# Designing a minibinder against a Paracoccus AAA domain

Our target comes from an AAA domain-containing protein of Paracoccus aminovorans: MRGREATVTARAARYEREVKALARLRAALEDARRDAREAYFGPVLREIDPLLSILHPGAALRIDDTSLLPIALTRDGQDEGLDILSGGTREQLAILTRIAFARLFAGSGRPVPVILDDALVHSDDDRIEAMFTALHRVAQDQQIIILTCR

We start from this 74-residue minibinder: MSRDERILEEFRELVEIAISDPREARRRFEEMAREFGYDDPEDFLEDLEEIVLEAGDPELLMMYAFFEFQYLAQ

Structure prediction before any mutation:
């Protein structure tokens, strides 16, 4: 019976259509991930980047393409995972992200103060100066409350 | 209102607290975890991530990313 040969040919044609469909789906998913990253984190990064440049010129946050979460600080072409940052750098980034979100909330009509409670106590003088330069830049339109026990 | 919707509503308030005062936000998050039946707040954080992803809301995803970073940075 020639039905076996016709069945093999039909099955091969089905596999080719399935492979083509999966490739289109994969491309659409990759485009959706890229679009989501830009839509979700674009505004936050636009608020963070100017302040980060004051503290660490040329540095940028890297967003993971799969998780869509910030995972590294890139500086001089090198990635440093957020989990292994020095305590001082982590503290700086934590403060900057709070400021960025406060500015976004204020822009949407929900202003919140940023309270810096004994922040930068263990930072060297250069880190402190750079942070106050960044704070001064935003203070005209973002309430910042500094509590210190020095 | 579903359980997940209550969690997301409380989470939005928690993000505002975290912007202002991360220590208070941590205390509140740990209380919230207990209220929803979690012994370990990190288990609650993992489930919150799934709830946020299922909601499909870009604002919630940004808020979660922010909150997770603040929580793990302490």
């Amino acid at each position: 019976m020639r039905g076996r040969e016709a069945t093999v040919t039909a099955r091969a044609a089905r596999y080719e259509r399935e492979v083509k469909a999966l490739a289109r789906l994969r491309a659409a998913l990759e485009d959706a991930r890229r679009d989501a990253r830009e839509a979700y984190f674009g505004p936050v990064l636009r608020e963070i980047d100017p302040l980060l440049s004051i503290l660490h010129p040329g540095a940028a946050l890297r967003i993971d393409d799969t998780s869509l979460l910030p995972i590294a600080l890139t500086r001089d072409g090198q990635d440093e995972g957020l989990d292994i940052l020095s305590g001082g750098t982590r503290e700086q980034l934590a403060i900057l992200t709070r400021i960025a979100f406060a500015r976004l909330f204020a822009g949407s009509g929900r202003p919140v103060p940023v309270i810096l409670d004994d922040a930068l106590v263990h930072s060297d003088d250069d880190r402190i100066e750079a942070m106050f330069t960044a704070l001064h830049r935003v203070a005209q339109d973002q309430q910042i409350i500094i509590l210190t026990c020095r | 209102m579903s359980r997940d919707e209550r969690i997301l509503e409380e989470f939005r308030e928690l993000v505002e607290i975290a912007i202002s005062d991360p220590r208070e936000a941590r205390r509140r998050f740990e209380e919230m975890a207990r209220e929803f039946g979690y012994d370990d707040p990190e288990d609650f954080l993992e489930d919150l991530e799934e709830i946020v992803l299922e909601a499909g809301d870009p604002e919630l995803l940004m808020m979660y990313a922010f909150f997770e970073f603040q929580y793990l940075a302490q």

The site is a largely hydrophobic helical face of the target, including Tyr40, Ala94, Thr97, Arg98, Phe101 and Phe105, beside a strand carrying Ile115. The binder meets it with its fourth helix and the turn between its first two. Every structure and outcome here is computed, with no experiment behind it. Mutations are always in the binder, and each design is compared with the parent, the best design so far.

## The end of helix 4

We begin with E68D+F69M. Glu68 only brushes target Leu69, while Phe69 rests against target Leu82, Leu93, Ala94 and Thr97. Computed binding goes down. Met69 picks up target Pro70 but leaves Leu93 and Ala94, so a ring may fill this space better, though Asp68 also loses its slight contact.

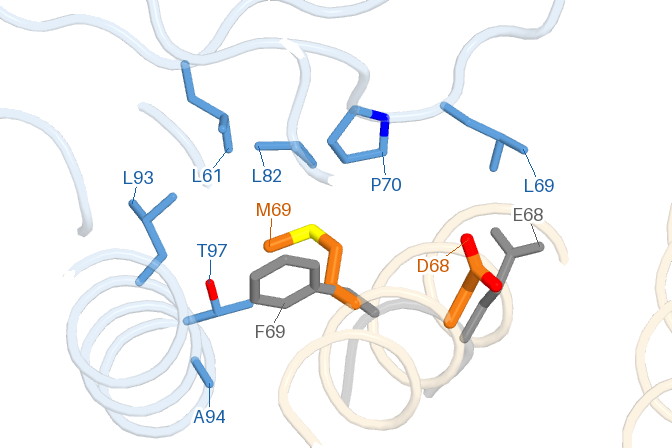
E68D+F69M near target Leu69, Leu82, Leu93 and Ala94, with old side chains gray, new ones orange and target residues blue. Each close-up shows one of several predicted models, with close polar atoms joined by dashes; the discussion ignores those that don't recur across predictions.

A18E+F69Y changes that ring again, along with an alanine that grazes target Arg98. Computed binding stays about level, so we keep the parent. Tyr69 touches target Pro70 and Leu82, giving up Leu93, Ala94 and Thr97. Evidently, lost contacts alone do not settle an outcome.

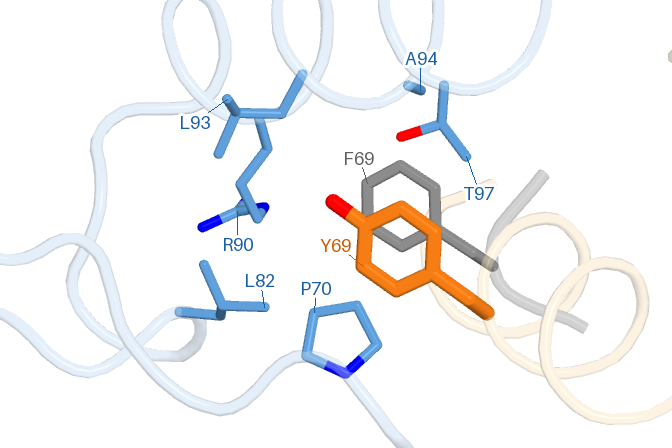
F69Y among target Pro70, Leu82, Leu93 and Ala94.

## Both sides of target Arg98

Now take I19L+F66R. Ile19 nestles among target Phe101, Ala102, Phe105 and Val112, and Phe66 lies against target Thr97, Arg98 and Phe101. The calculation strongly disfavors this design and finds no reliable placement for it. A positive charge beside Arg98 is a plausible cause, but the leucine may contribute.

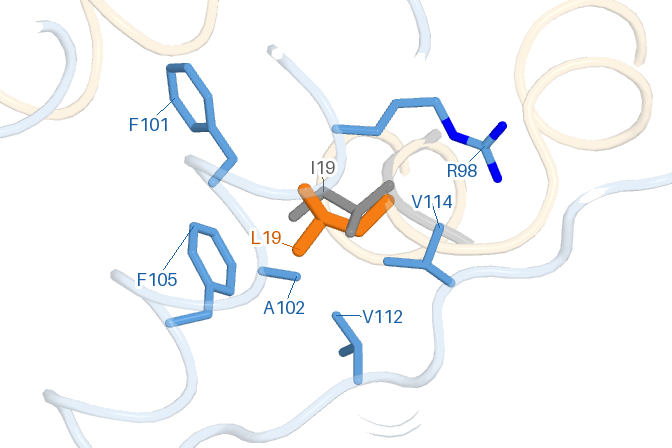
I19L, overlaid on the parent's pose, near target Phe101, Ala102, Phe105 and Val112.

S20A+Q70E alters two polar residues. Ser20 hydrogen-bonds to target Arg98, Pro113 and Ile115; Gln70 bonds to target Thr97 and the backbone of Ala94. The result is a poorer predicted binder. Ala20 loses the Pro113 bond, and Glu70 merely leans on Arg98. Glutamate lacks the amide donor of glutamine, which may explain its lost bonds.

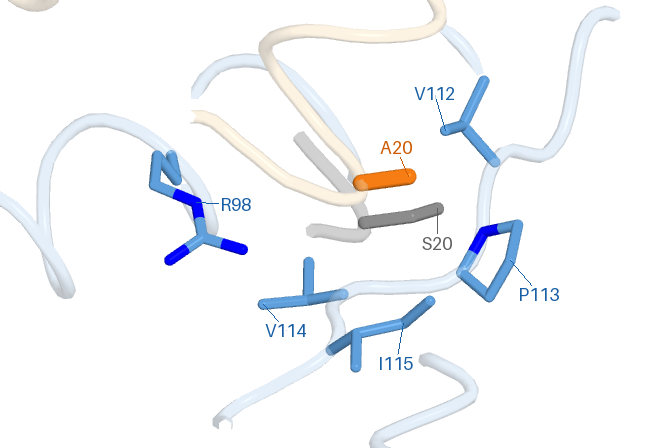
S20A beside target Arg98, Pro113 and Ile115.

A18P+M63W+Q70H replaces that glutamine, the alanine near target Arg98, and Met63, which touches target Phe105. Computed binding drops sharply, and the binder's position becomes uncertain. Proline could disrupt helix 1, or either ring could fit badly; we cannot separate these possibilities.

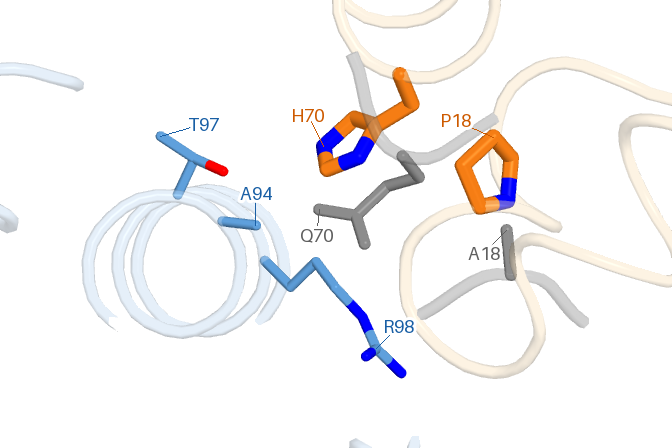
Q70H and A18P with target Ala94, Thr97 and Arg98.

I19D+S20M+D21E rewrites the turn: the enclosed isoleucine, the hydrogen-bonding serine and an aspartate just reaching target Arg98. This is a much poorer predicted binder, with no trustworthy complex. Burying aspartate among hydrophobic side chains is probably costly, although all three mutations may matter.

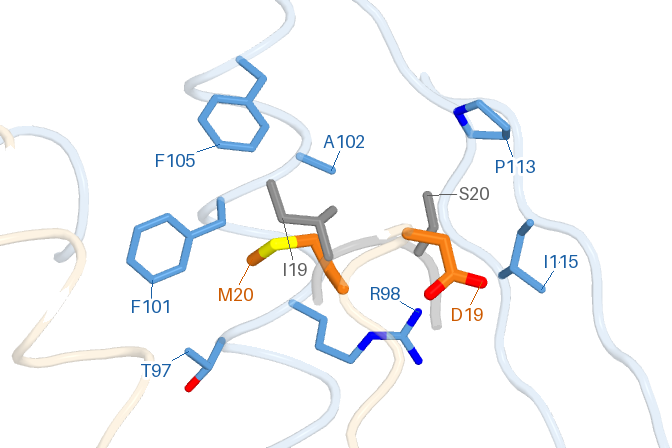
I19D and S20M near target Phe101, Phe105, Pro113 and Ile115.

## The face of helix 4 and its surroundings

In M62H+Q70F+A73W, we replace Met62, which spans target Tyr40, Val44 and Phe101, the bonded Gln70, and Ala73 beside target Arg90. Computed binding falls. Trp73 adds target Leu82, but His62 keeps only Tyr40 and Phe70 finds no lasting partner. The binder shifts, losing its backbone bond to target Ile115 and the salt bridge from its Arg23 to target Asp117. Perhaps the rings crowd this face.

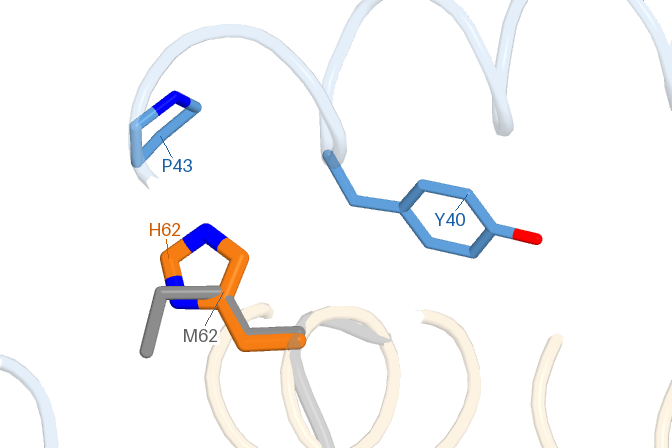
M62H near target Tyr40 and Pro43, with the parent overlaid on the new pose.

M63L+F66W changes the methionine on target Phe105 and the ring against target Thr97, Arg98 and Phe101. The calculation disfavors it. Both new residues keep the same partners, and binder Met62 slips off target Val44. The contacts offer little explanation.

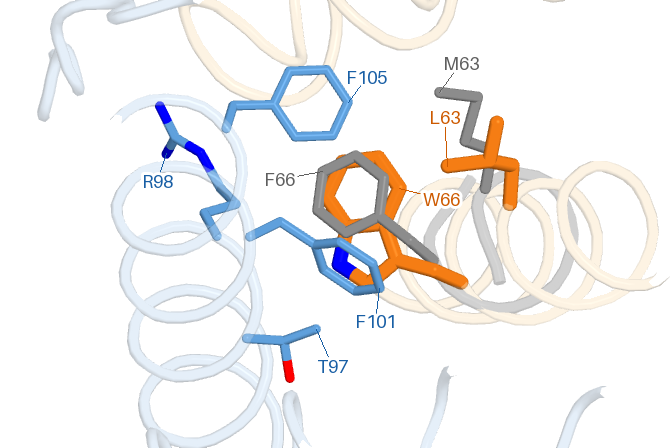
M63L and F66W against target Thr97, Arg98, Phe101 and Phe105.

Next comes R6E+S20A+A65G. Arg6 has no stable target contact, Ser20 bonds at the target strand, and Ala65 touches target Phe41. Computed binding goes up, and this becomes the parent. Ala20 keeps its backbone bonds to target Arg98 and Ile115, Gly65 skims target Leu69 and Pro70, and binder Leu61 gains Leu69. Glycine may let the helix settle closer, but no mutation is isolated. The serine hydroxyl looks dispensable, which casts suspicion on Q70E in the earlier pair.

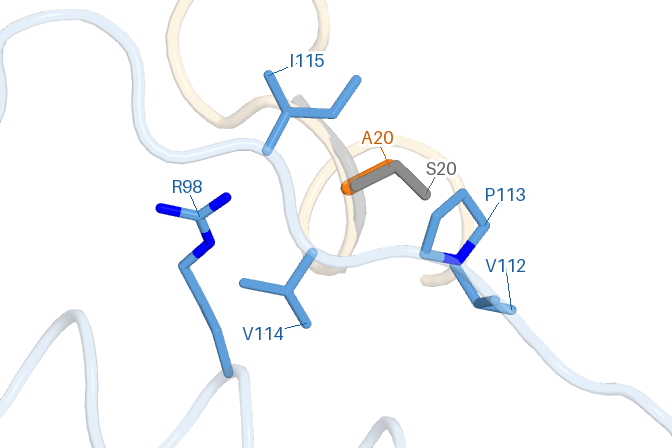
S20A with target Arg98, Val112, Pro113 and Ile115.

E59A+F66V shrinks a glutamate lying on target Tyr40 and the ring beside target Arg98. We get a far poorer predicted binder. Ala59 hardly reaches Tyr40, Val66 loses Arg98, and binder Gln70 loses its hydrogen bonds. Phe66 may therefore help hold its neighbor in place.

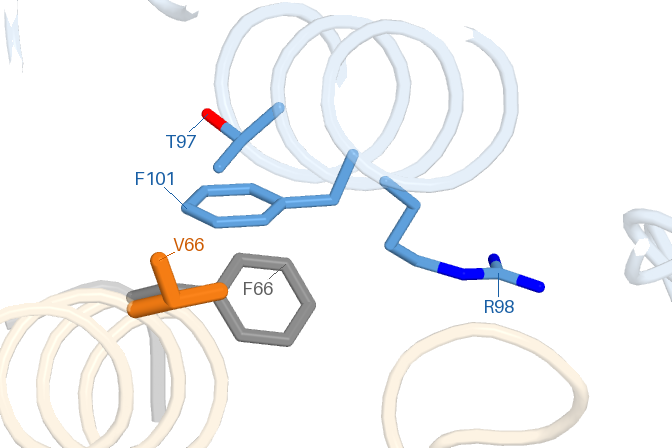
F66V beside target Thr97, Arg98 and Phe101.

With Y64F+Q70T, we change a tyrosine grazing target Leu69 and the glutamine bonded to target Ala94 and Thr97. Computed binding declines. Phe64 makes no persistent contact, and Thr70 only brushes target Arg98. Threonine is polar, but probably too short to make the same bonds.

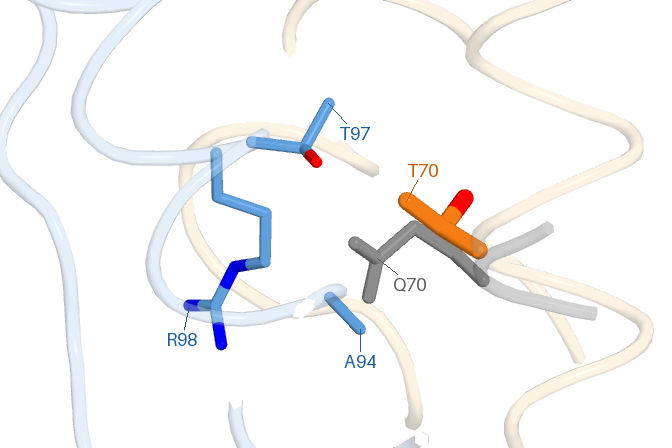
Q70T near target Ala94, Thr97 and Arg98.

F69W+Q70L replaces that glutamine and Phe69, which in this parent touches target Leu82, Arg90, Leu93 and Ala94. This design is disfavored by the calculation. Trp69 retains all but Arg90, while Leu70 touches only Ala94. Leucine has roughly glutamine's reach but no hydrogen-bonding group, a likely part of the cost.

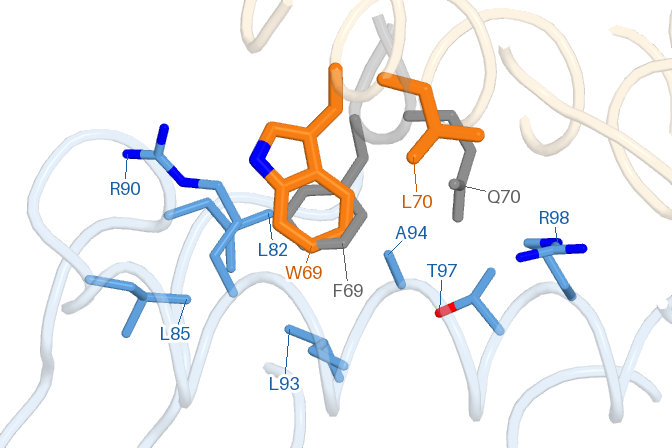
F69W and Q70L among target Leu82, Arg90, Leu93, Ala94 and Thr97.

M63Y+A73V changes the residues on target Phe105 and Arg90. It is a better predicted binder and takes over as parent. Tyr63 meets both target Phe101 and Phe105, and Val73 adds target Ala94, although binder Glu16 leaves Phe105. Broader hydrophobic coverage plausibly helps, with the credit undivided between the two mutations.

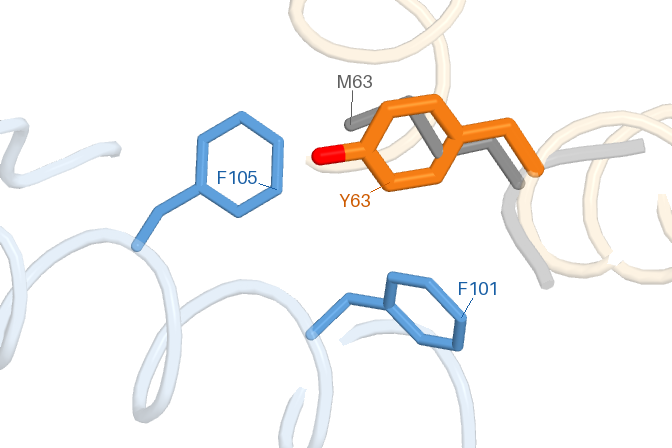
M63Y against target Phe101 and Phe105.

In L61I+F66I, the old leucine touches target Leu68 and Leu69, and the old ring touches target Thr97, Arg98 and Phe101. Computed binding goes down steeply. Ile61 loses Leu69, Ile66 loses Arg98, and binder Gln70 again loses its hydrogen bonds. The echo of F66V suggests that beta-branched side chains cannot stand in for this ring.

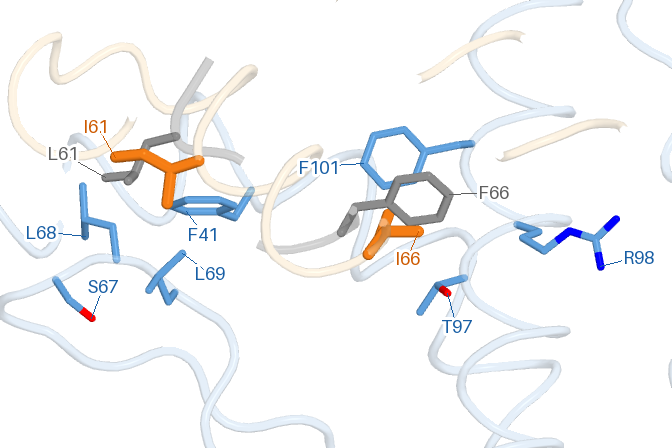
L61I and F66I near target Leu68, Leu69, Thr97, Arg98 and Phe101.

## Around the turn after helix 1

I19R+Q70E puts charges in place of the isoleucine beside target Phe101 and Phe105 and the glutamine bonded to target Thr97. The design is heavily disfavored by the calculation, with no dependable binding mode. Arginine probably suits this hydrophobic pocket poorly, and Glu70 was already suspect.

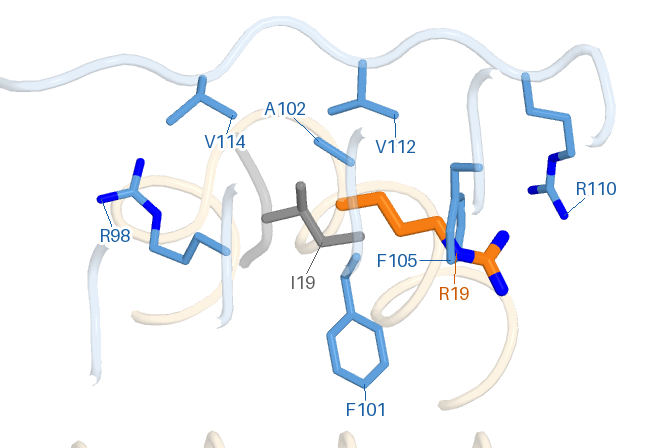
I19R, overlaid on the parent's pose, near target Arg98, Phe101, Phe105 and Val112.

P22R+E49L replaces a proline resting on target Arg98 and a glutamate at the edge of target Leu69. Computed binding goes down. Arg22 forms a salt bridge with target Glu91 but also sits near the positive Arg98, while Leu49 has no regular partner. Repulsion may outweigh the new bridge.

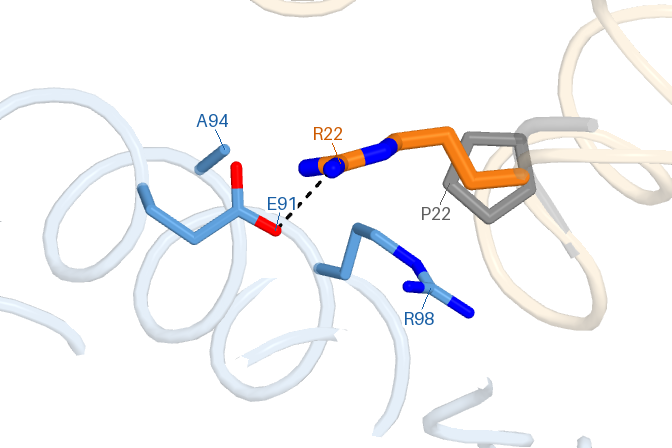
P22R with target Glu91, Ala94 and Arg98.

## What the target asks of a binder

The best design carries R6E+S20A+M63Y+A65G+A73V. It is a far better predicted binder than the start, with a confidently modelled interface: MSRDEEILEEFRELVEIAIADPREARRRFEEMAREFGYDDPEDFLEDLEEIVLEAGDPELLMYYGFFEFQYLVQ

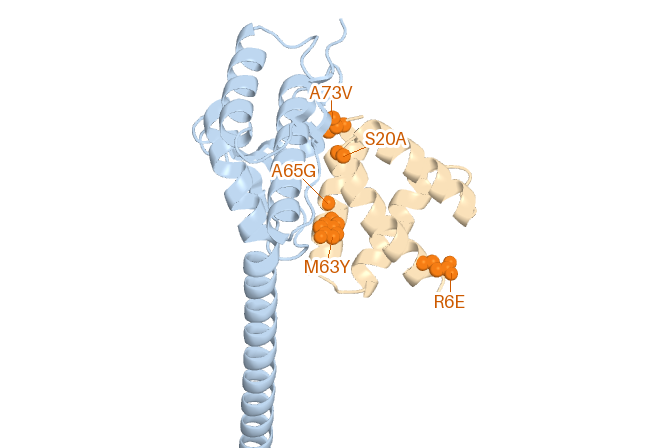
The final complex, target pale blue and binder pale orange, with side chains that differ from the start as orange spheres.

The predictions favor two connected patches. At the binder's turn, Ile19 fills the pocket by target Phe101 and Phe105, and a small residue at 20 bonds through its backbone to target Arg98 and Ile115. Binder Glu16 and Arg23 flank them, pairing with target Arg110 and Asp117.

Along helix 4, they favor hydrophobic Leu61 and Met62, phenylalanine at 66, phenylalanine or perhaps tyrosine at 69, and glutamine at 70 to bond with target Ala94 and Thr97. Tyr63 and Val73 are favored as a pair, and Gly65 together with Glu6 and Ala20.

They argue against charge at 19, beta-branched residues at 66, replacing Gln70, and new positive charge near target Arg98. Since every design combines mutations, these preferences remain inferences.